# Side-chain swaps in a nanobody modelled against a ribonuclease 3 domain

The starting design is a 123-residue nanobody that the modelling cannot place reliably on its target, the double-stranded RNA-binding domain of Spiroplasma citri ribonuclease 3. All structures and binding outcomes here come from computation, not experiment.

Target sequence: DYKTELQEFLQAGDARTLEYKLIKESQPLEGNRVLYTVVAEIGGIRYGEGCGYTHKEAEQLAARDALQKLAT

Starting nanobody: QVQLQESGGGLVQPGGSLRLSCAASGDTSSINVVGWYRQAPGHQRELVAVKILETVELYTESVKGRFTISRDNARKMVYLQMNSLKPEDTAVYYCNARSLRIRGGRPEIDNYWGQGTQVTVSS

Numbering is sequential along each chain and follows no antibody scheme. Every swap is in the binder, and each design is built on and compared with the reference, the best design up to that point.

## The CDR2 and CDR3 loops

The first design has tyrosine in place of Leu58 in CDR2, with tryptophan in place of Leu100 and lysine in place of Gly105 in CDR3. Carrying these, the modelled complex appears less stable than the reference. All three add bulk, but neither binder is placed reliably, so no swap or contact can be blamed.

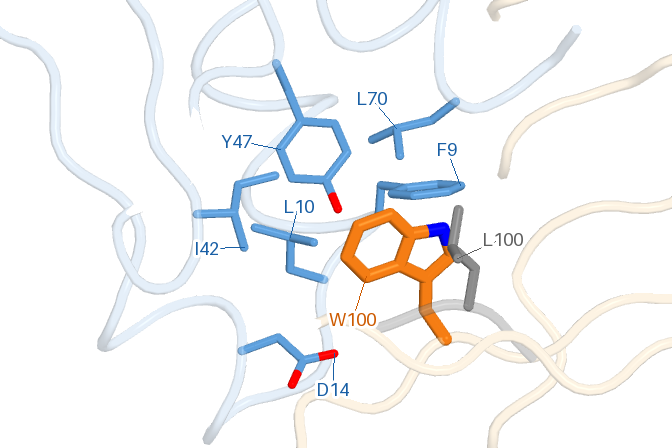
Tryptophan in place of Leu100 near target Phe9, Leu10 and Leu70, with the old binder laid onto the new pose; old side chains are gray, new ones orange and target residues blue. In every panel, a dashed line is a polar contact in that particular model; the description keeps to bonds found in a majority of the models.

Lysine in place of Gly104, in CDR3, has no clear effect on predicted binding. It adds a positive charge where there was no side chain, but the pose stays uncertain.

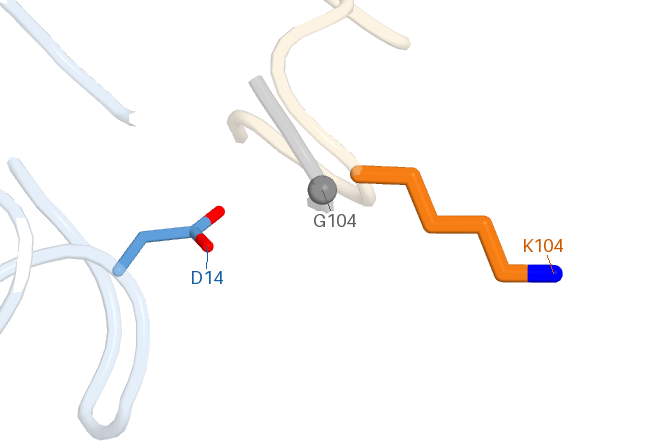
Lysine in place of Gly104, with target Asp14.

With tyrosine in place of Ile102, also in CDR3, predicted recognition of the target is about the same. An aromatic ring here does not by itself settle the binder on a site.

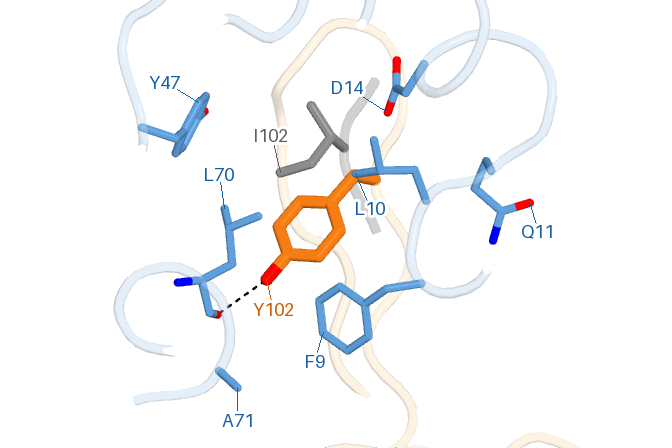
Tyrosine in place of Ile102, with target Phe9, Leu10, Tyr47 and Leu70.

The design with arginine in place of Ile52, in CDR2, is predicted to bind less tightly than the reference. Trading a hydrophobic side chain for a charged one may be costly here, though there are no dependable contacts to confirm it.

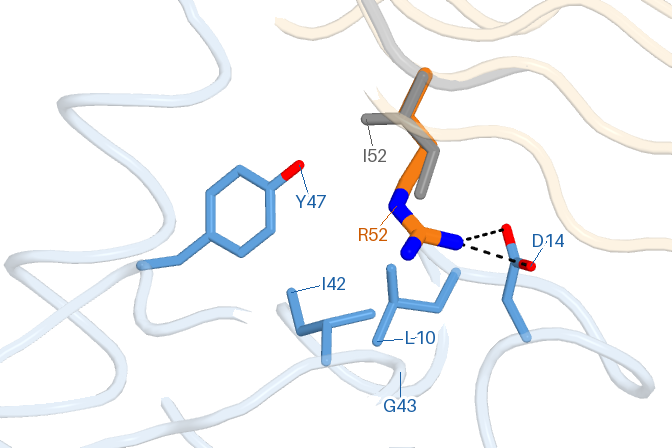
Arginine in place of Ile52 near target Leu10, Asp14 and Tyr47, with the old binder laid onto the new pose.

Carrying lysine in place of Arg103, in CDR3, the modelled complex appears about as stable as the reference. The charge is conserved, and the pose remains unresolved.

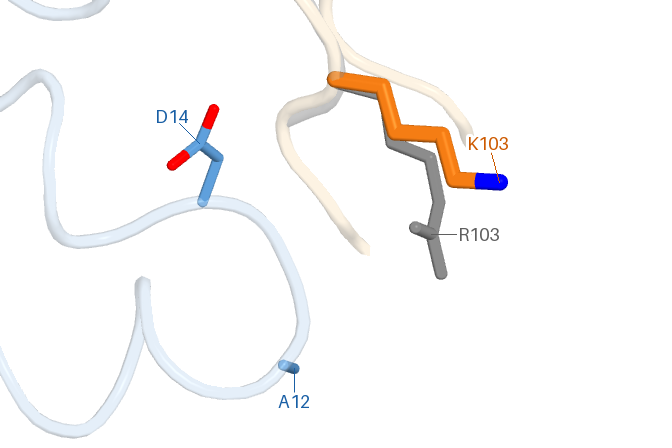
Lysine in place of Arg103, with target Ala12 and Asp14.

Aspartate in place of Glu54, in CDR2, makes little difference to predicted binding. The acidic side chain becomes shorter, and still no clear interface emerges.

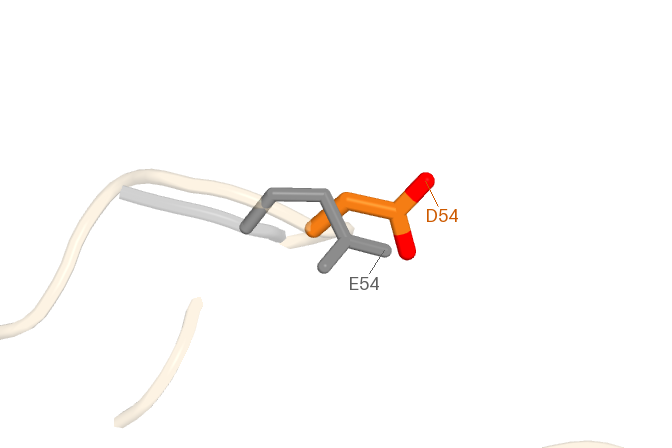
Aspartate in place of Glu54, with no target residue near enough to draw.

With alanine in place of Arg103, predicted recognition is essentially unchanged. Keeping or removing this charge gives the same result, although a binder without a settled pose is a weak test of any position.

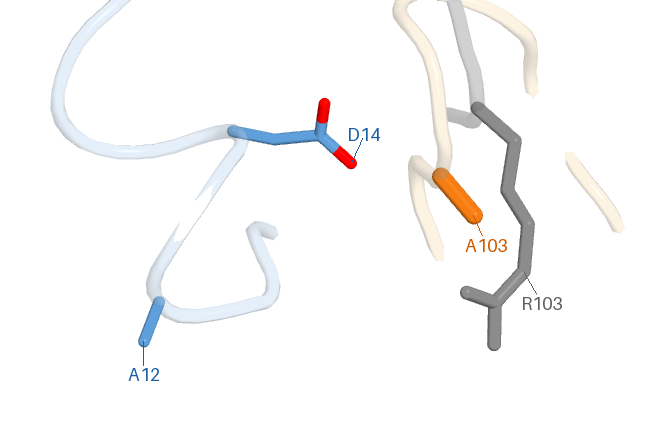
Alanine in place of Arg103, with target Ala12 and Asp14.

The design with isoleucine in place of Arg106, in CDR3, is expected to bind about as tightly as the reference. Exchanging this charge for a hydrophobic group leaves the placement in doubt.

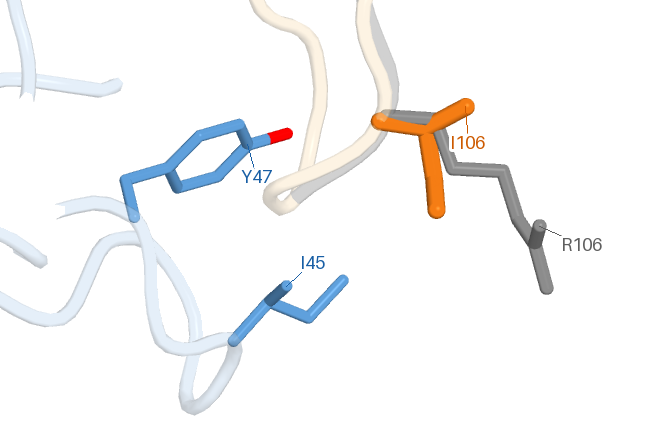
Isoleucine in place of Arg106, with target Ile45 and Tyr47.

Carrying serine in place of Gly104, the modelled complex appears about as stable as the reference. The small polar side chain, like lysine before it, yields no trustworthy pose. The starting design remains the reference.

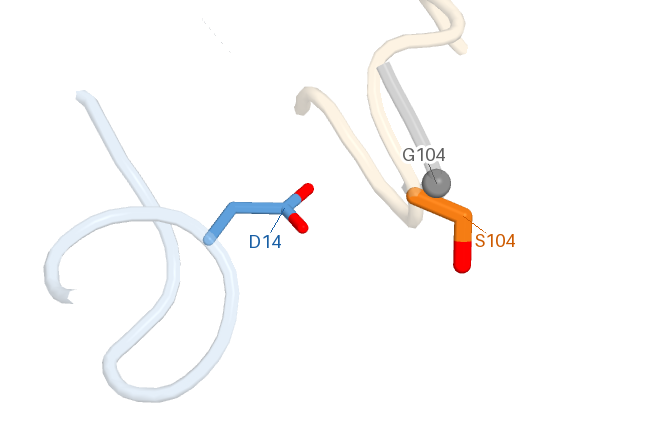
Serine in place of Gly104, with target Asp14.

## The base of CDR3 and the far end of CDR2

Lysine in place of Arg98, at the base of CDR3, is predicted to be favorable. The binder now takes a definite pose, in which Lys98 rests against target Ala71 and Thr72 and donates a hydrogen bond to the Ala71 backbone. Both side chains are positive, so the slimmer lysine may simply fit better at the end of the target's C-terminal helix. This design becomes the reference.

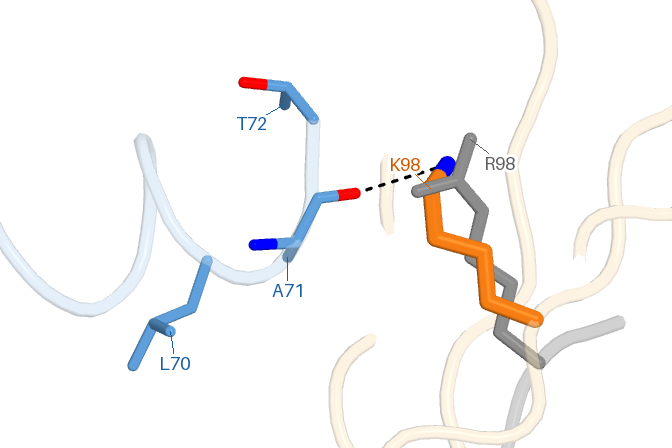
Lysine in place of Arg98, with target Leu70, Ala71 and Thr72.

With phenylalanine in place of Leu58, predicted recognition is far better. Leucine meets only target Gln68, whereas the ring also lies against Arg64 and Leu67 on the same helix. Its flat face probably covers the leucine and the aliphatic stems of the polar neighbors, outweighing a lost contact between binder Pro107 and target Leu70. The earlier tyrosine here came with other swaps and so is no fair comparison. Phe58 is carried forward.

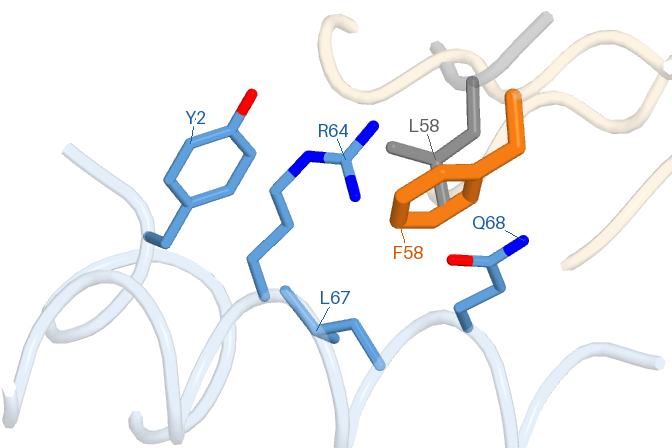
Phenylalanine in place of Leu58, with target Arg64, Leu67 and Gln68.

## The three loops across the target's strands and helices

The design with tyrosine in place of Arg106 is predicted to bind about as tightly as the reference. Arginine only grazes target Ile45 and Tyr47, while tyrosine sits against Ile45. The firmer contact brings no evident gain, suggesting a peripheral position, and Arg106 stays.

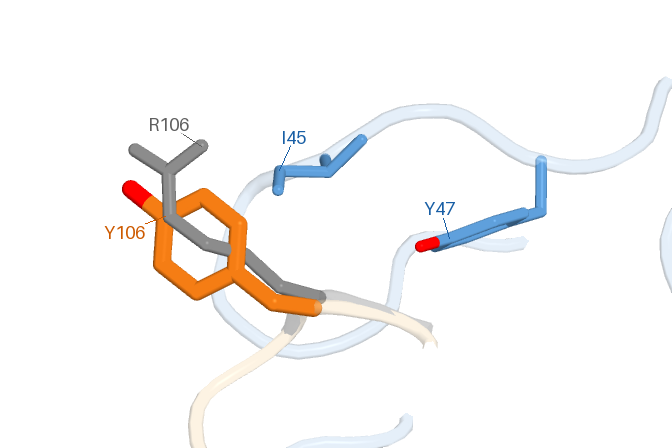
Tyrosine in place of Arg106, with target Ile45 and Tyr47.

The next design has serine in place of Asn32 in CDR1, aspartate in place of Val56 in CDR2 and aspartate in place of Pro107 in CDR3. Carrying these, the modelled complex appears far less stable, and its pose becomes unreliable. In the reference, Asn32 touches target Phe9, Val56 meets Tyr2 and Glu5, and Pro107 lies on Tyr47. The aspartates put charge at nonpolar contacts, and Asp56 might be repelled by Glu5, but the effects cannot be separated.

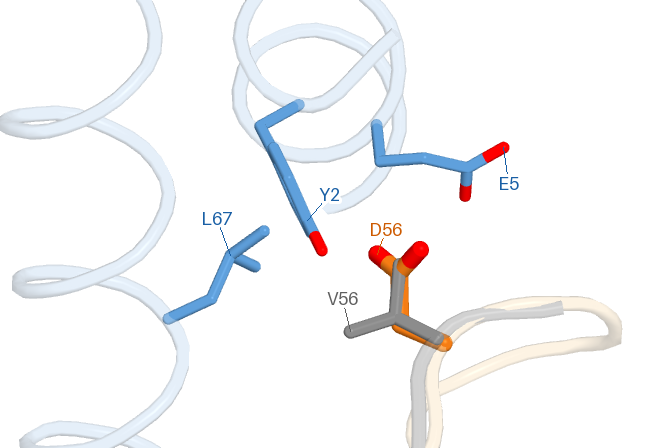
Aspartate in place of Val56 near target Tyr2, Glu5 and Leu67, with the variant laid onto the earlier design's pose.

Tyrosine in place of Asn32, leucine in place of Ile102 and proline in place of Arg106 are together predicted to be strongly unfavorable. The binder again loses its defined placement. In the reference, Asn32 meets target Phe9, Ile102 nestles among Leu10, Ile42 and Leu70, and Arg106 brushes Ile45 and Tyr47. Crowding at Phe9, altered branching or a proline-constrained loop could each be responsible. Neither triple swap is kept.

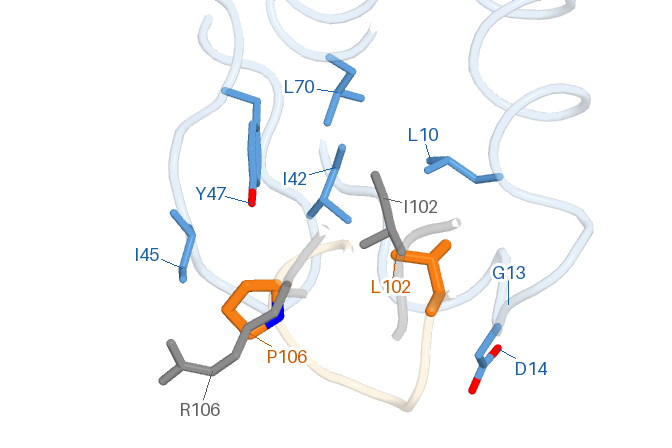
Leucine in place of Ile102 and proline in place of Arg106, with target Leu10, Ile42, Ile45, Tyr47 and Leu70.

## The N-terminal helix and the loop that follows it

With lysine in place of Thr55, in CDR2, predicted recognition is better. Threonine forms a hydrogen bond to target Glu5, whereas lysine lies against that residue without one. A positive charge beside the glutamate may more than repay the lost bond, although no salt bridge is seen. This design becomes the reference.

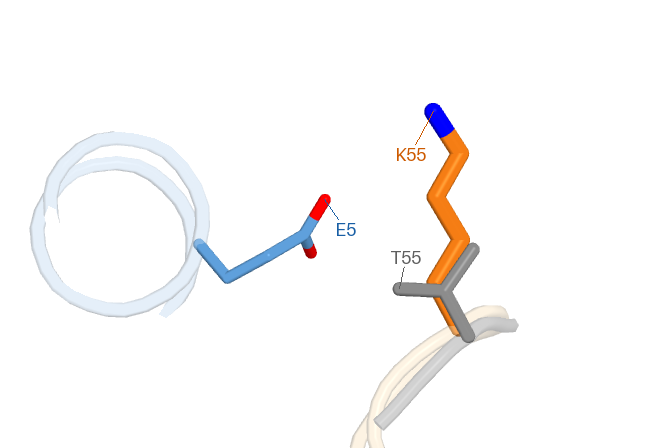
Lysine in place of Thr55, with target Glu5.

The design with proline in place of Gly104 is predicted to bind less tightly than the reference. The glycine backbone hydrogen-bonds to target Asp14, which proline only skims, and the backbone bond from binder Gly105 to target Tyr47 also disappears. Proline lacks an amide hydrogen and restricts the backbone, either of which could disturb this turn. Gly104 stays.

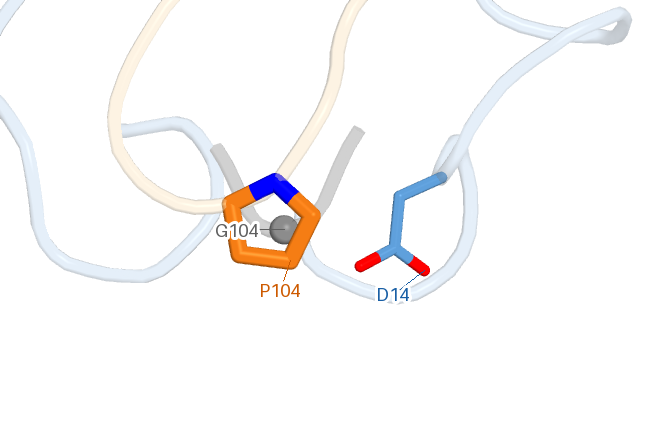
Proline in place of Gly104, with target Asp14.

Another design has valine in place of Leu100, tryptophan in place of Ile102 and serine in place of Gly105, all in CDR3. Carrying these, the modelled complex appears more stable and becomes the reference. Val100 keeps leucine's contact with target Phe9 but gives up Leu70. Where Ile102 touches target Leu10, Asp14 and Ile42, Trp102 spans Leu10, Ala15, Ile42, Tyr47 and Leu70, and its backbone hydrogen-bonds to those of Ala12 and Asp14. Ser105 retains the backbone bond to Tyr47, rests on Gly43 and Ile45, and hydrogen-bonds to the Gly43 backbone.

Elsewhere, binder Gly104 gains a backbone-to-backbone bond with target Asp14. Binder Val50 and Lys98 come to rest on target Ala71, though Lys98 loses its hydrogen bond there. The smaller valine may make room for the indole to fill a hydrophobic patch, but no swap can be credited alone.

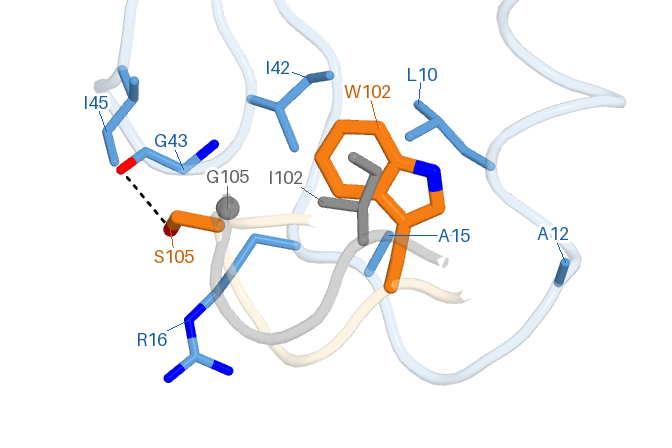
Tryptophan in place of Ile102 and serine in place of Gly105, with target Leu10, Ala15, Ile42, Gly43 and Ile45.

## The C-terminal helix and the tip of CDR3

Tryptophan in place of Phe58 is predicted to be unfavorable. It keeps contact with target Gln68 and adds a hydrogen bond to it, but leaves Arg64 and Leu67. Binder Val50 also parts from target Ala71, and binder Val56 from Leu67. The larger ring seems to shift CDR2 on the helix, losing packing that the new bond does not replace. Phe58 stays.

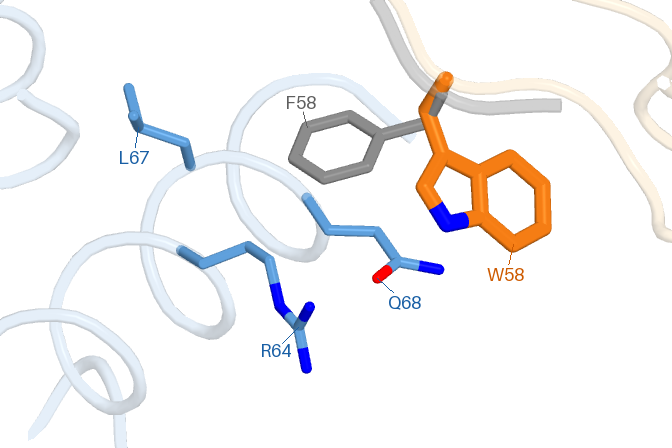
Tryptophan in place of Phe58, with target Arg64, Leu67 and Gln68.

With asparagine in place of Gly104, predicted recognition is poorer. The glycine backbone pairs with those of target Asp14 and Arg16, whereas asparagine makes only glancing contact with Asp14. Binder Trp102 loses its backbone bonds to target Ala12 and Asp14, and binder Val50 leaves Ala71. Together with the proline result, this suggests that the docked loop needs glycine's small size or flexibility. Lysine and serine are neutral here only in a binder with no settled pose. The swap is dropped.

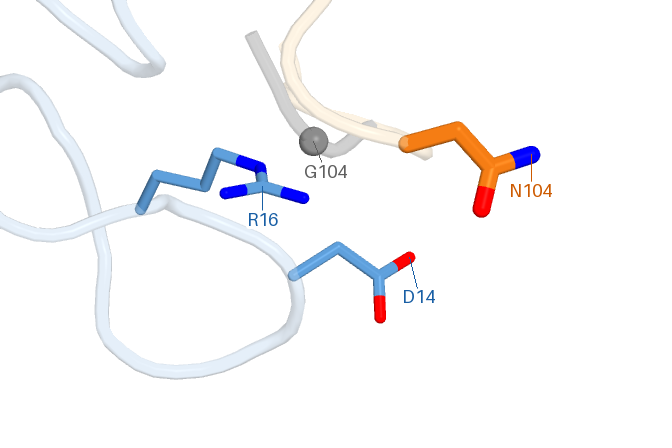
Asparagine in place of Gly104, with target Asp14 and Arg16.

## The complete interface

The best design overall carries Lys55, Phe58, Lys98, Val100, Trp102 and Ser105. It has a confidently modelled interface and is predicted to bind far better than the starting design.

Final nanobody: QVQLQESGGGLVQPGGSLRLSCAASGDTSSINVVGWYRQAPGHQRELVAVKILEKVEFYTESVKGRFTISRDNARKMVYLQMNSLKPEDTAVYYCNAKSVRWRGSRPEIDNYWGQGTQVTVSS

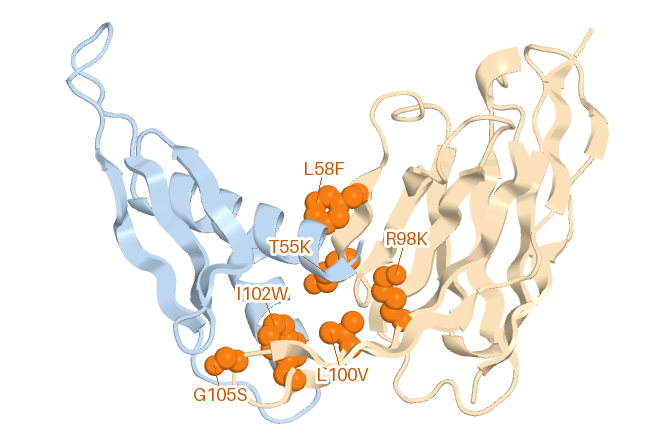
The whole final complex, with the target pale blue, the binder pale orange and side chains that differ from the start as orange spheres.

The predictions favor a binder that covers the target's two helices with mostly nonpolar side chains. Phenylalanine at binder position 58, against target Arg64, Leu67 and Gln68, gives the largest single-swap gain and outperforms both leucine and tryptophan. Binder Val33, Ile52, Leu53 and Val100 gather around target Phe9, while Val56 reaches Tyr2, Glu5 and Leu67. Lysine is favored at binder position 55, beside target Glu5, and at 98, beside Ala71.

In CDR3, the predictions favor Val100, Trp102 and Ser105 as a set, with the large aromatic ring among target Leu10, Ile42, Tyr47 and Leu70 and the small hydroxyl near Gly43. They also favor keeping Gly104, whose backbone pairs with the target loop at Asp14 and Arg16. Binder position 106 tolerates either arginine or tyrosine.

The swaps they disfavor are arginine at binder position 52, tryptophan at 58, and proline or asparagine at 104. Acidic residues at 56 and 107, replacement of Asn32 and proline at 106 also warrant caution, although the evidence against them comes only from combined swaps.